Interviewer: The target is a plasmid-related protein from Salinisphaeraceae: MRTEEILVERYGAYLTLEQLADMLHREPQSLRTSLNQETNALAPLARLRRKIGRRMYFRAADVAAFMEGEHA

The starting antibody Fv, numbered sequentially along each chain, is: VH: QVQLVQSGAEVKKPGSSVKVSCRASGGNFKYSNVSWVRQAPGQGLEWMGGIIVVIDVPHYAQKFQGRVTITADASTSTAYMELSSLRSEDTAVYYCARTADDDDDDDSSDIYYLAYWGQGTLVTVSS VL: AIRMTQSPSSVSASVGDRVTITCRASQSVSSYLAWYQQKPGKAPKLLIYSASTLQSGVPSRFSGSGSGTDFTLTISSLQPEDFATYYCQQRFYSPKTFGPGTKVDIK

Predicted complex (target, then binder):
Amino acid sequence: MRTEEILVERYGAYLTLEQLADMLHREPQSLRTSLNQETNALAPLARLRRKIGRRMYFRAADVAAFMEGEHA
Amino acid sequence: QVQLVQSGAEVKKPGSSVKVSCRASGGNFKYSNVSWVRQAPGQGLEWMGGIIVVIDVPHYAQKFQGRVTITADASTSTAYMELSSLRSEDTAVYYCARTADDDDDDDSSDIYYLAYWGQGTLVTVSS
Amino acid sequence: AIRMTQSPSSVSASVGDRVTITCRASQSVSSYLAWYQQKPGKAPKLLIYSASTLQSGVPSRFSGSGSGTDFTLTISSLQPEDFATYYCQQRFYSPKTFGPGTKVDIK
């Protein structure tokens, strides 16, 4: 089963910050801090986040590509 | 005051399809998350899927994958749910529901909850 | 999918009674839990979100608590208009699973 299919099955087509933290086995606040640091290993993932109103989302397809070393 | 008004009741034969509409008034439909929830007679609530309107990418419960299509039209503030290959066990009231408007604050809630509900649409599947 | 259970399945109580309904998830859903009230023939109404936050316009006799797997809805002093079925729903995992409901009847 592909990484994207696993993420979609578990969380849906879009992940919130807390769901992304759950997937990465991180604390949500720690993840939020890491995503705001340009020198962090997660910086490519931070560039994939989408804010819609006050809500932060990550597309499951983008997260899967990042985890597999593929990101736009 | 957000209101959701759904299309009227339908009677369908097994094997056919139904498309239920959900028209929103008030609020900011474009940025909302719209879900479809059904309830068979005498039974509980079952989440079918949803869509974040502005992104226009639906997500479905795996049980309904392949039979349900959820769409939204931000220009008419209307969401749609189509269920195909109907069976008698699909007889239910179908609700649309959406999240509250996102109106300002840096509140840390990343998950919106279903604050507004349509009146429901009874779909009866019988031969 | 996350299994959600509710206890009790039904309860009969008098006006003024304290009513407690529990909801249990098969694995942690953090605080991503909502409570809904549904009266016969009506759409559900959101009461509590984020496990413990009262929705606007909901009477203060309703309260929610818990996190992880165990959650509680409490009606501190039951009123005649509280005759309804109450559902919990987790929204952390897909599908966004509802509990089976708890019917509250007023004697």
């Amino acid at each position: 089963m592909r990484t994207e299919e696993i993420l979609v099955e578990r969380y849906g087509a879009y992940l919130t910050l807390e769901q992304l933290a759950d997937m990465l086995h991180r604390e949500p606040q720690s993840l939020r801090t890491s995503l705001n640091q340009e020198t962090n290993a997660l910086a490519p993932l931070a560039r994939l986040r989408r804010k819609i109103g006050r809500r932060m989302y990550f597309r499951a397809a983008d997260v899967a590509a990042f985890m597999e070393g593929e990101h736009a | 005051q957000v209101q959701l008004v759904q299309s009227g009741a339908e009677v369908k034969k097994p094997g056919s399809s139904v498309k239920v509409s959900c028209r929103a008034s008030g609020g900011n439909f474009k940025y909302s998350n719209v879900s479809w929830v059904r309830q068979a007679p005498g039974q509980g609530l079952e989440w079918m899927g949803g869509i974040i309107v502005v992104i226009d990418v639906p997500h479905y419960a795996q049980k309904f994958q392949g039979r349900v299509t959820i769409t939204a039209d931000a220009s008419t503030s209307t969401a749609y749910m189509e269920l195909s290959s109907l069976r008698s066990e699909d007889t239910a009231v179908y609700y649309c529901a959406r999240t509250a408007d996102d109106d300002d604050d840096d509140d840390s809630s990343d998950i919106y909850y279903l604050a507004y509900w349509g009146q429901g649409t009874l779909v009866t599947v019988s031969s | 999918a996350i299994r959600m259970t509710q206890s009790p399945s039904s309860v009969s109580a008098s006006v003024g009674d304290r009513v407690t309904i529990t909801c249990r998830a098969s694995q942690s859903v953090s605080s991503y839990l909502a409570w809904y009230q549904q009266k016969p023939g009506k759409a559900p109404k959101l009461l509590i979100y984020s496990a413990s936050t009262l929705q606007s316009g909901v009477p203060s006799r309703f309260s929610g608590s818990g996190s992880g797997t165990d959650f509680t809805l409490t009606i501190s002093s039951l009123q005649p208009e509280d005759f309804a079925t109450y559902y919990c729903q987790q929204r952390f995992y897909s599908p966004k699973t509802f509990g089976p409901g708890t019917k509250v009847d007023i004697k």

Designer: Every structure and binding change here is computed, not measured.

Interviewer: Does VH V57T make a better binder than the starting design?

Designer: No, they're predicted to be on par, so the start remains the incumbent. Valine rests against target Y14, while the similarly sized, more polar threonine only grazes A13 and Y14. That contact seems to matter little.

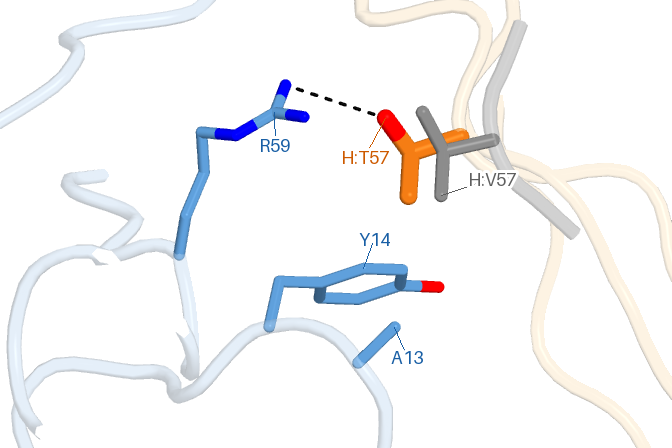
VH V57T near target A13, Y14 and R59, with the old side chain gray, the new one orange and target residues blue. The close-ups each come from a single predicted structure, whose polar contacts are dashed; the text counts only contacts that most of the models share.

Interviewer: Does the VH I111P mutant bind more tightly?

Designer: Yes, in the model, and it becomes the incumbent. In CDR-H3, isoleucine meets target T16, whereas proline also reaches R55 and Y57. VL K96 gains a hydrogen bond to the target's Y11 backbone. Proline's ring restricts the backbone and may hold the loop in a suitable shape.

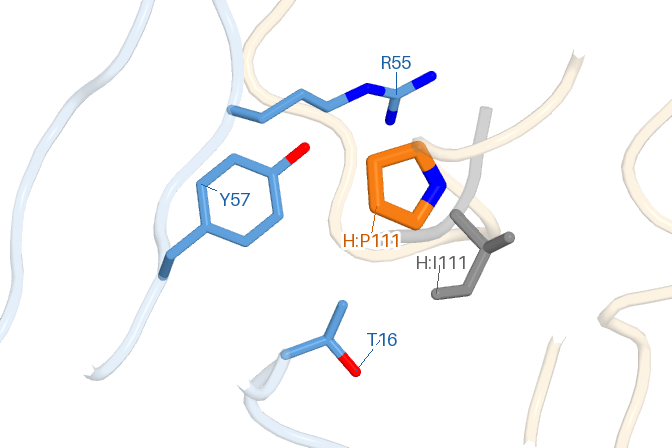
VH I111P with target T16, R55 and Y57.

Interviewer: What do VL Y32F and F92Q together do to affinity?

Designer: They lower predicted affinity sharply. Y32 hydrogen-bonds to target T16, and F92 lies across E18, Q19 and D22. The mutations remove a hydroxyl and an aromatic ring, respectively, but the mutant has no reliable modelled pose, so I can't say which loss matters.

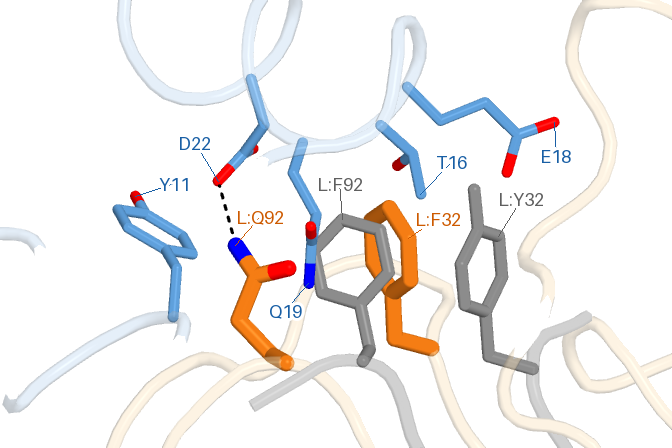
VL Y32F and F92Q with target Y11, T16, E18, Q19 and D22.

Interviewer: Do VL Y32W and S94Y give the target a stronger partner?

Designer: Yes, a far stronger one by prediction, and both are kept. Tryptophan still covers target T16, E18 and Q19, but hydrogen-bonds to E18 instead of T16. Y94 preserves serine's backbone hydrogen bond with target R10 and adds contact with Y11 and G12. VH H59 gains a bond to the target's A13 backbone, while VL K96 loses its bond. The larger rings probably fill the interface better.

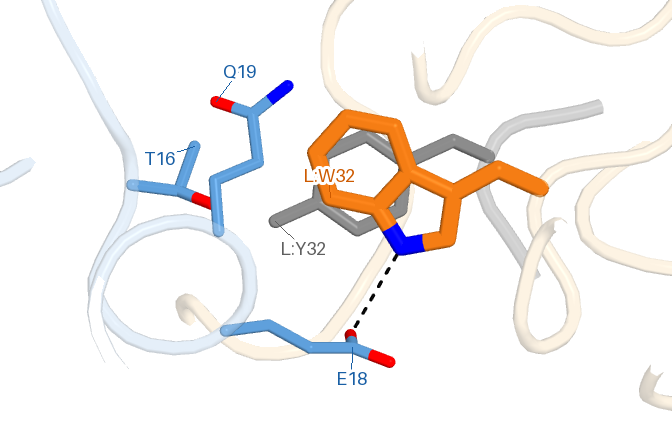
VL Y32W with target T16, E18 and Q19.

Interviewer: Would reverting with VL Y94S be a gain or a loss?

Designer: A predicted loss, so Y94 stays. Serine retains the bond with target R10 and touches Y11, but loses G12, and VH H59 lets go of A13. A new salt bridge from VH D103 to target R55 evidently doesn't compensate. This shows that tyrosine makes its own contribution.

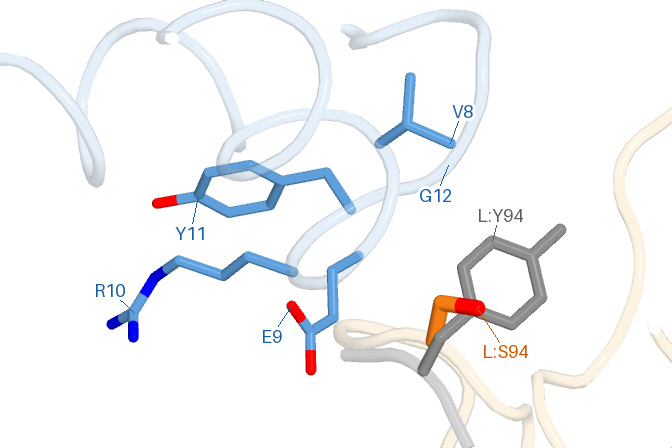
VL Y94S with target V8, E9, R10, Y11 and G12.

Interviewer: Is the mutant with VH D104T and P111A a better binder?

Designer: No, it's predicted to be far poorer. Position 104 only brushes the target, at R55 before and R54 after, but gives up a negative charge near those arginines. A111 keeps target R55 and loses T16. Lost charge or a looser loop could be responsible.

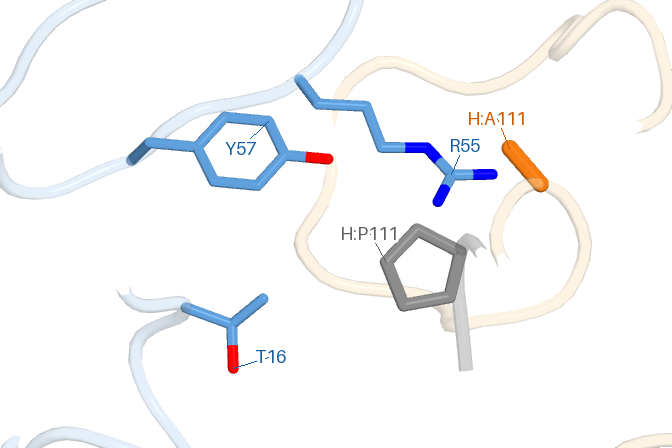
VH P111A with target T16, R55 and Y57.

Interviewer: Do VH I55P and VL R91T tighten binding?

Designer: Yes, greatly, according to the model, making this the incumbent. In CDR-H2, P55 keeps isoleucine's contact with target Y14 but loses I52. R91 has no lasting target contact, and T91 just skims Q19. Meanwhile, VH D102 gains a hydrogen bond to the target's R54 backbone. These small shifts hardly explain the gain; better loop shape is possible, and neither mutation can be credited alone.

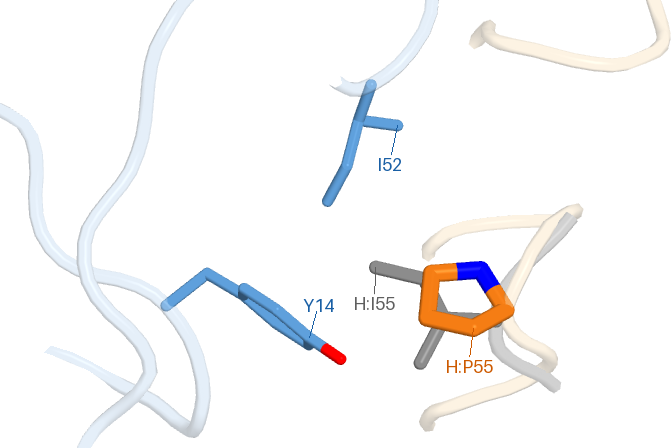
VH I55P with target Y14 and I52.

Interviewer: How do VH Y112D and VL W32Y affect affinity?

Designer: They lower it in the prediction. Y112 lightly touches target Y14, Q19 and Y57, and aspartate loses even that. Y32 covers the same residues as tryptophan but bonds to target T16 instead of E18. Both side chains shrink, so either may leave the fit less snug.

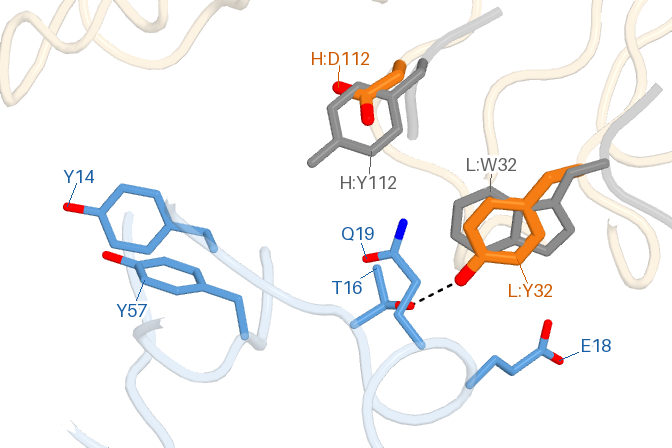
VL W32Y and VH Y112D with target Y14, T16, E18, Q19 and Y57.

Interviewer: Do VH P111L and VL Y93E make a stronger partner?

Designer: No, a much weaker one is predicted, with no trustworthy pose. P111 sits against target T16 and R55, while Y93 lies along R10 and Y11 and hydrogen-bonds to D22. Leucine frees the backbone, and glutamate may repel D22, but those explanations are guesses.

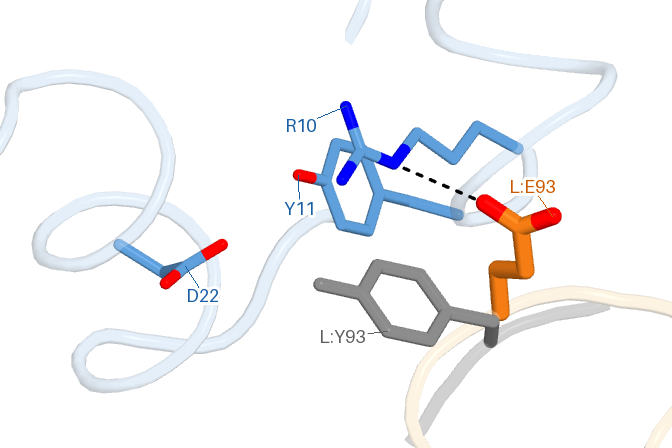
VL Y93E with target R10, Y11 and D22.

Interviewer: Are VH D106Y and P111A a gain or a loss?

Designer: A computed loss. Tyrosine extends aspartate's contact with target R54 to R55 and M56, but removes a negative charge. A111 again loses target T16. Both alanine mutants fare worse, which points toward proline, though each carries another mutation.

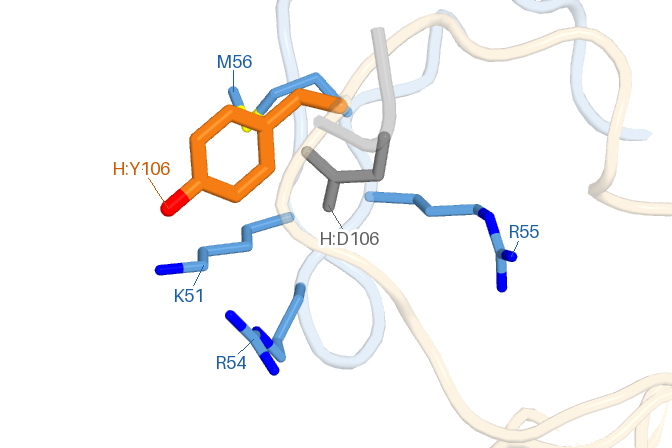
VH D106Y with target K51, R54, R55 and M56.

Interviewer: Does VL S30R make a better binder?

Designer: No, it's modelled as on par, so serine stays. In CDR-L1, S30 hydrogen-bonds to target E18. Arginine instead leans against E18 and forms a salt bridge with D22. It suits this acidic patch, but seems merely to trade one polar interaction for another.

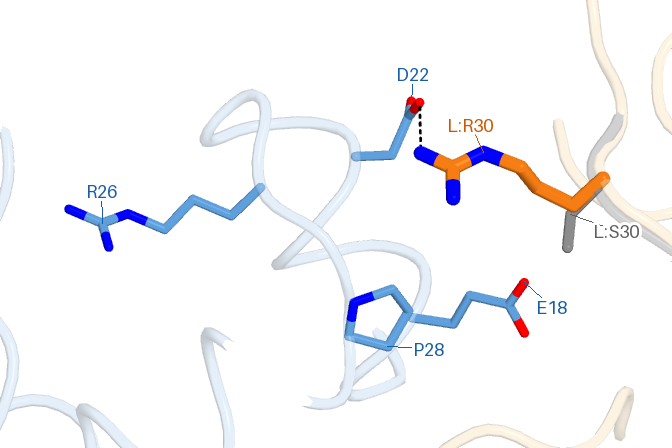
VL S30R with target E18, D22, R26 and P28.

Interviewer: Does the VH S109R mutant bind more tightly?

Designer: No, about as tightly in the model, and the incumbent stands. Serine hydrogen-bonds to target R55 through both backbone and side chain. Arginine keeps only the backbone bond and brings a like charge close to R55. That it's tolerated suggests the side chain matters little here.

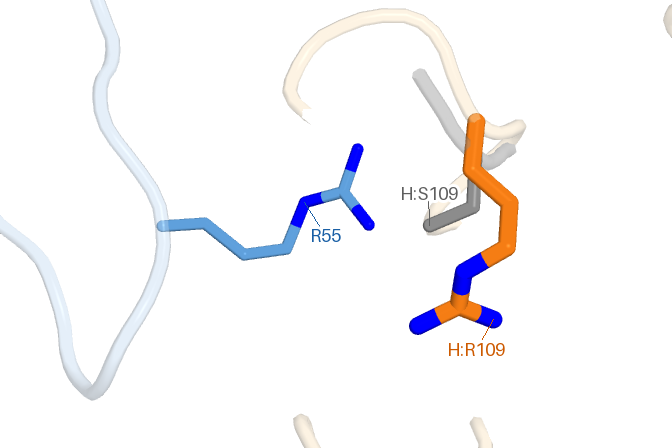
VH S109R with target R55.

Interviewer: What do VH D102S and VL Y94L do to affinity?

Designer: They leave predicted affinity about unchanged, and aren't kept. S102 still touches target R55 but loses aspartate's salt bridge to it and hydrogen bond to the R54 backbone. L94 holds target R10 and Y11 but loses G12. New contacts may compensate: VH N33 bonds to target Y57, and VH I52 meets target Y14 and I52.

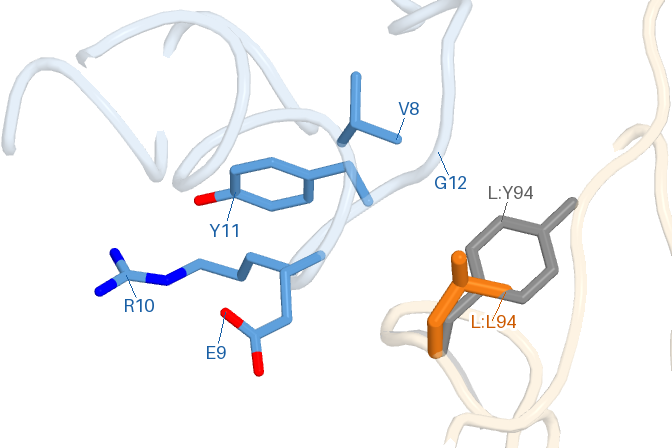
VL Y94L with target V8, E9, R10, Y11 and G12.

Interviewer: Does VL Y93D give the target a stronger partner?

Designer: No, the prediction is a weaker one. Aspartate forms a salt bridge with target R10 but gives up tyrosine's contact with Y11 and hydrogen bond to D22. VH H59 and D102 also lose their bonds to the target's backbone. A ring that spans these residues appears more valuable than one charge pair.

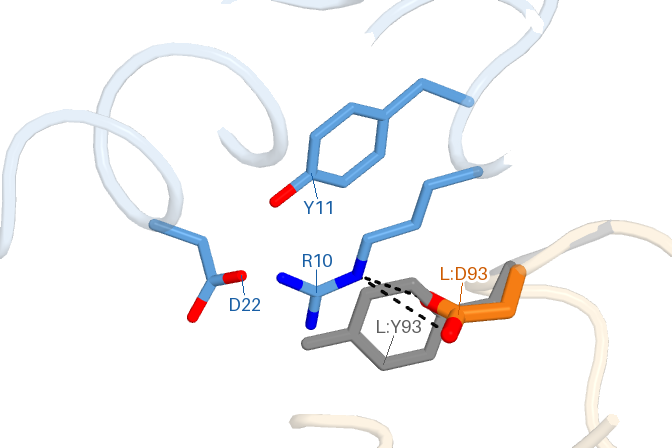
VL Y93D with target R10, Y11 and D22.

Interviewer: Would VH Y31R with VL K96E be a gain or a loss?

Designer: A large predicted loss. In CDR-H1, Y31 rests against target I52 and G53, whereas arginine keeps only G53. K96 just brushes target Q19, and glutamate makes no lasting contact. VH P111 also comes away from target T16 and R55. Either the missing ring or the charge reversal might unsettle the fit.

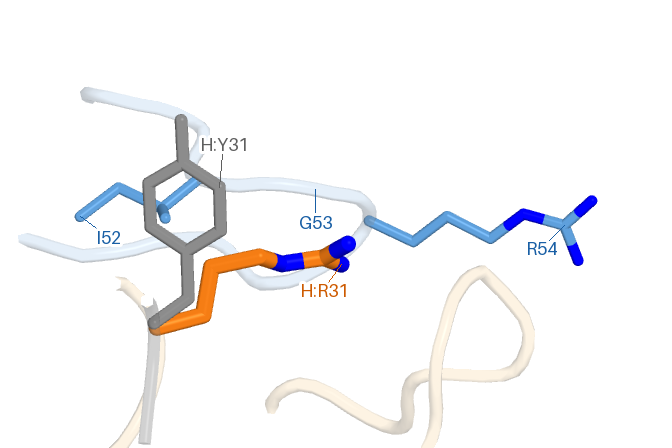
VH Y31R with target I52, G53 and R54.

Interviewer: Is VH Y31F a better binder?

Designer: No, the two are predicted to be on par, so tyrosine stays. Phenylalanine meets target I52 and G53 just as tyrosine does, suggesting that the hydroxyl is dispensable against this nonpolar patch.

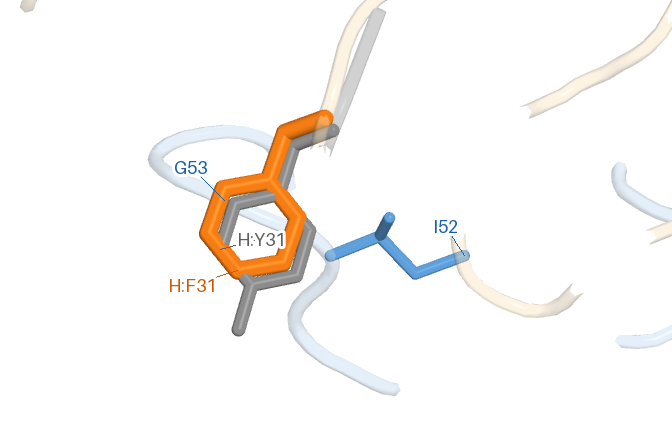
VH Y31F with target I52 and G53.

Interviewer: Which design is best overall?

Designer: The incumbent, carrying VH I55P and I111P with VL Y32W, R91T and S94Y. It is predicted to bind far better than the start, with a confidently modelled interface.

Its sequence is: VH: QVQLVQSGAEVKKPGSSVKVSCRASGGNFKYSNVSWVRQAPGQGLEWMGGIIVVPDVPHYAQKFQGRVTITADASTSTAYMELSSLRSEDTAVYYCARTADDDDDDDSSDPYYLAYWGQGTLVTVSS VL: AIRMTQSPSSVSASVGDRVTITCRASQSVSSWLAWYQQKPGKAPKLLIYSASTLQSGVPSRFSGSGSGTDFTLTISSLQPEDFATYYCQQTFYYPKTFGPGTKVDIK

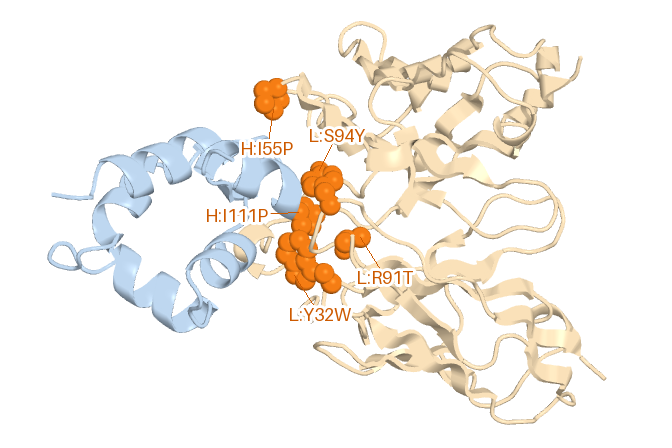
The final complex, with the target pale blue, the binder pale orange and side chains that differ from the start as orange spheres.

Interviewer: What does this target want from a binder?

Designer: The predictions favor aromatic VL side chains: W32 and F92 over target E18 and Q19, Y93 spanning R10, Y11 and D22, and Y94 against Y11 and G12. In VH, they favor proline at 111 against target T16 and R55, and either tyrosine or phenylalanine at 31 against target I52. VH P55 and VL T91 are supported only as a pair.

The CDR-H3 aspartates complement target R32, R54 and R55, although VH D102 can be replaced in one double mutant without predicted cost. VH 57 and 109 and VL 30 tolerate the changes tried, without benefit.

The predictions argue against serine at VL 94, an acidic residue at VL 93 and, less certainly, replacing VH P111. Above all, avoid giving up a well-seated ring just to gain a salt bridge.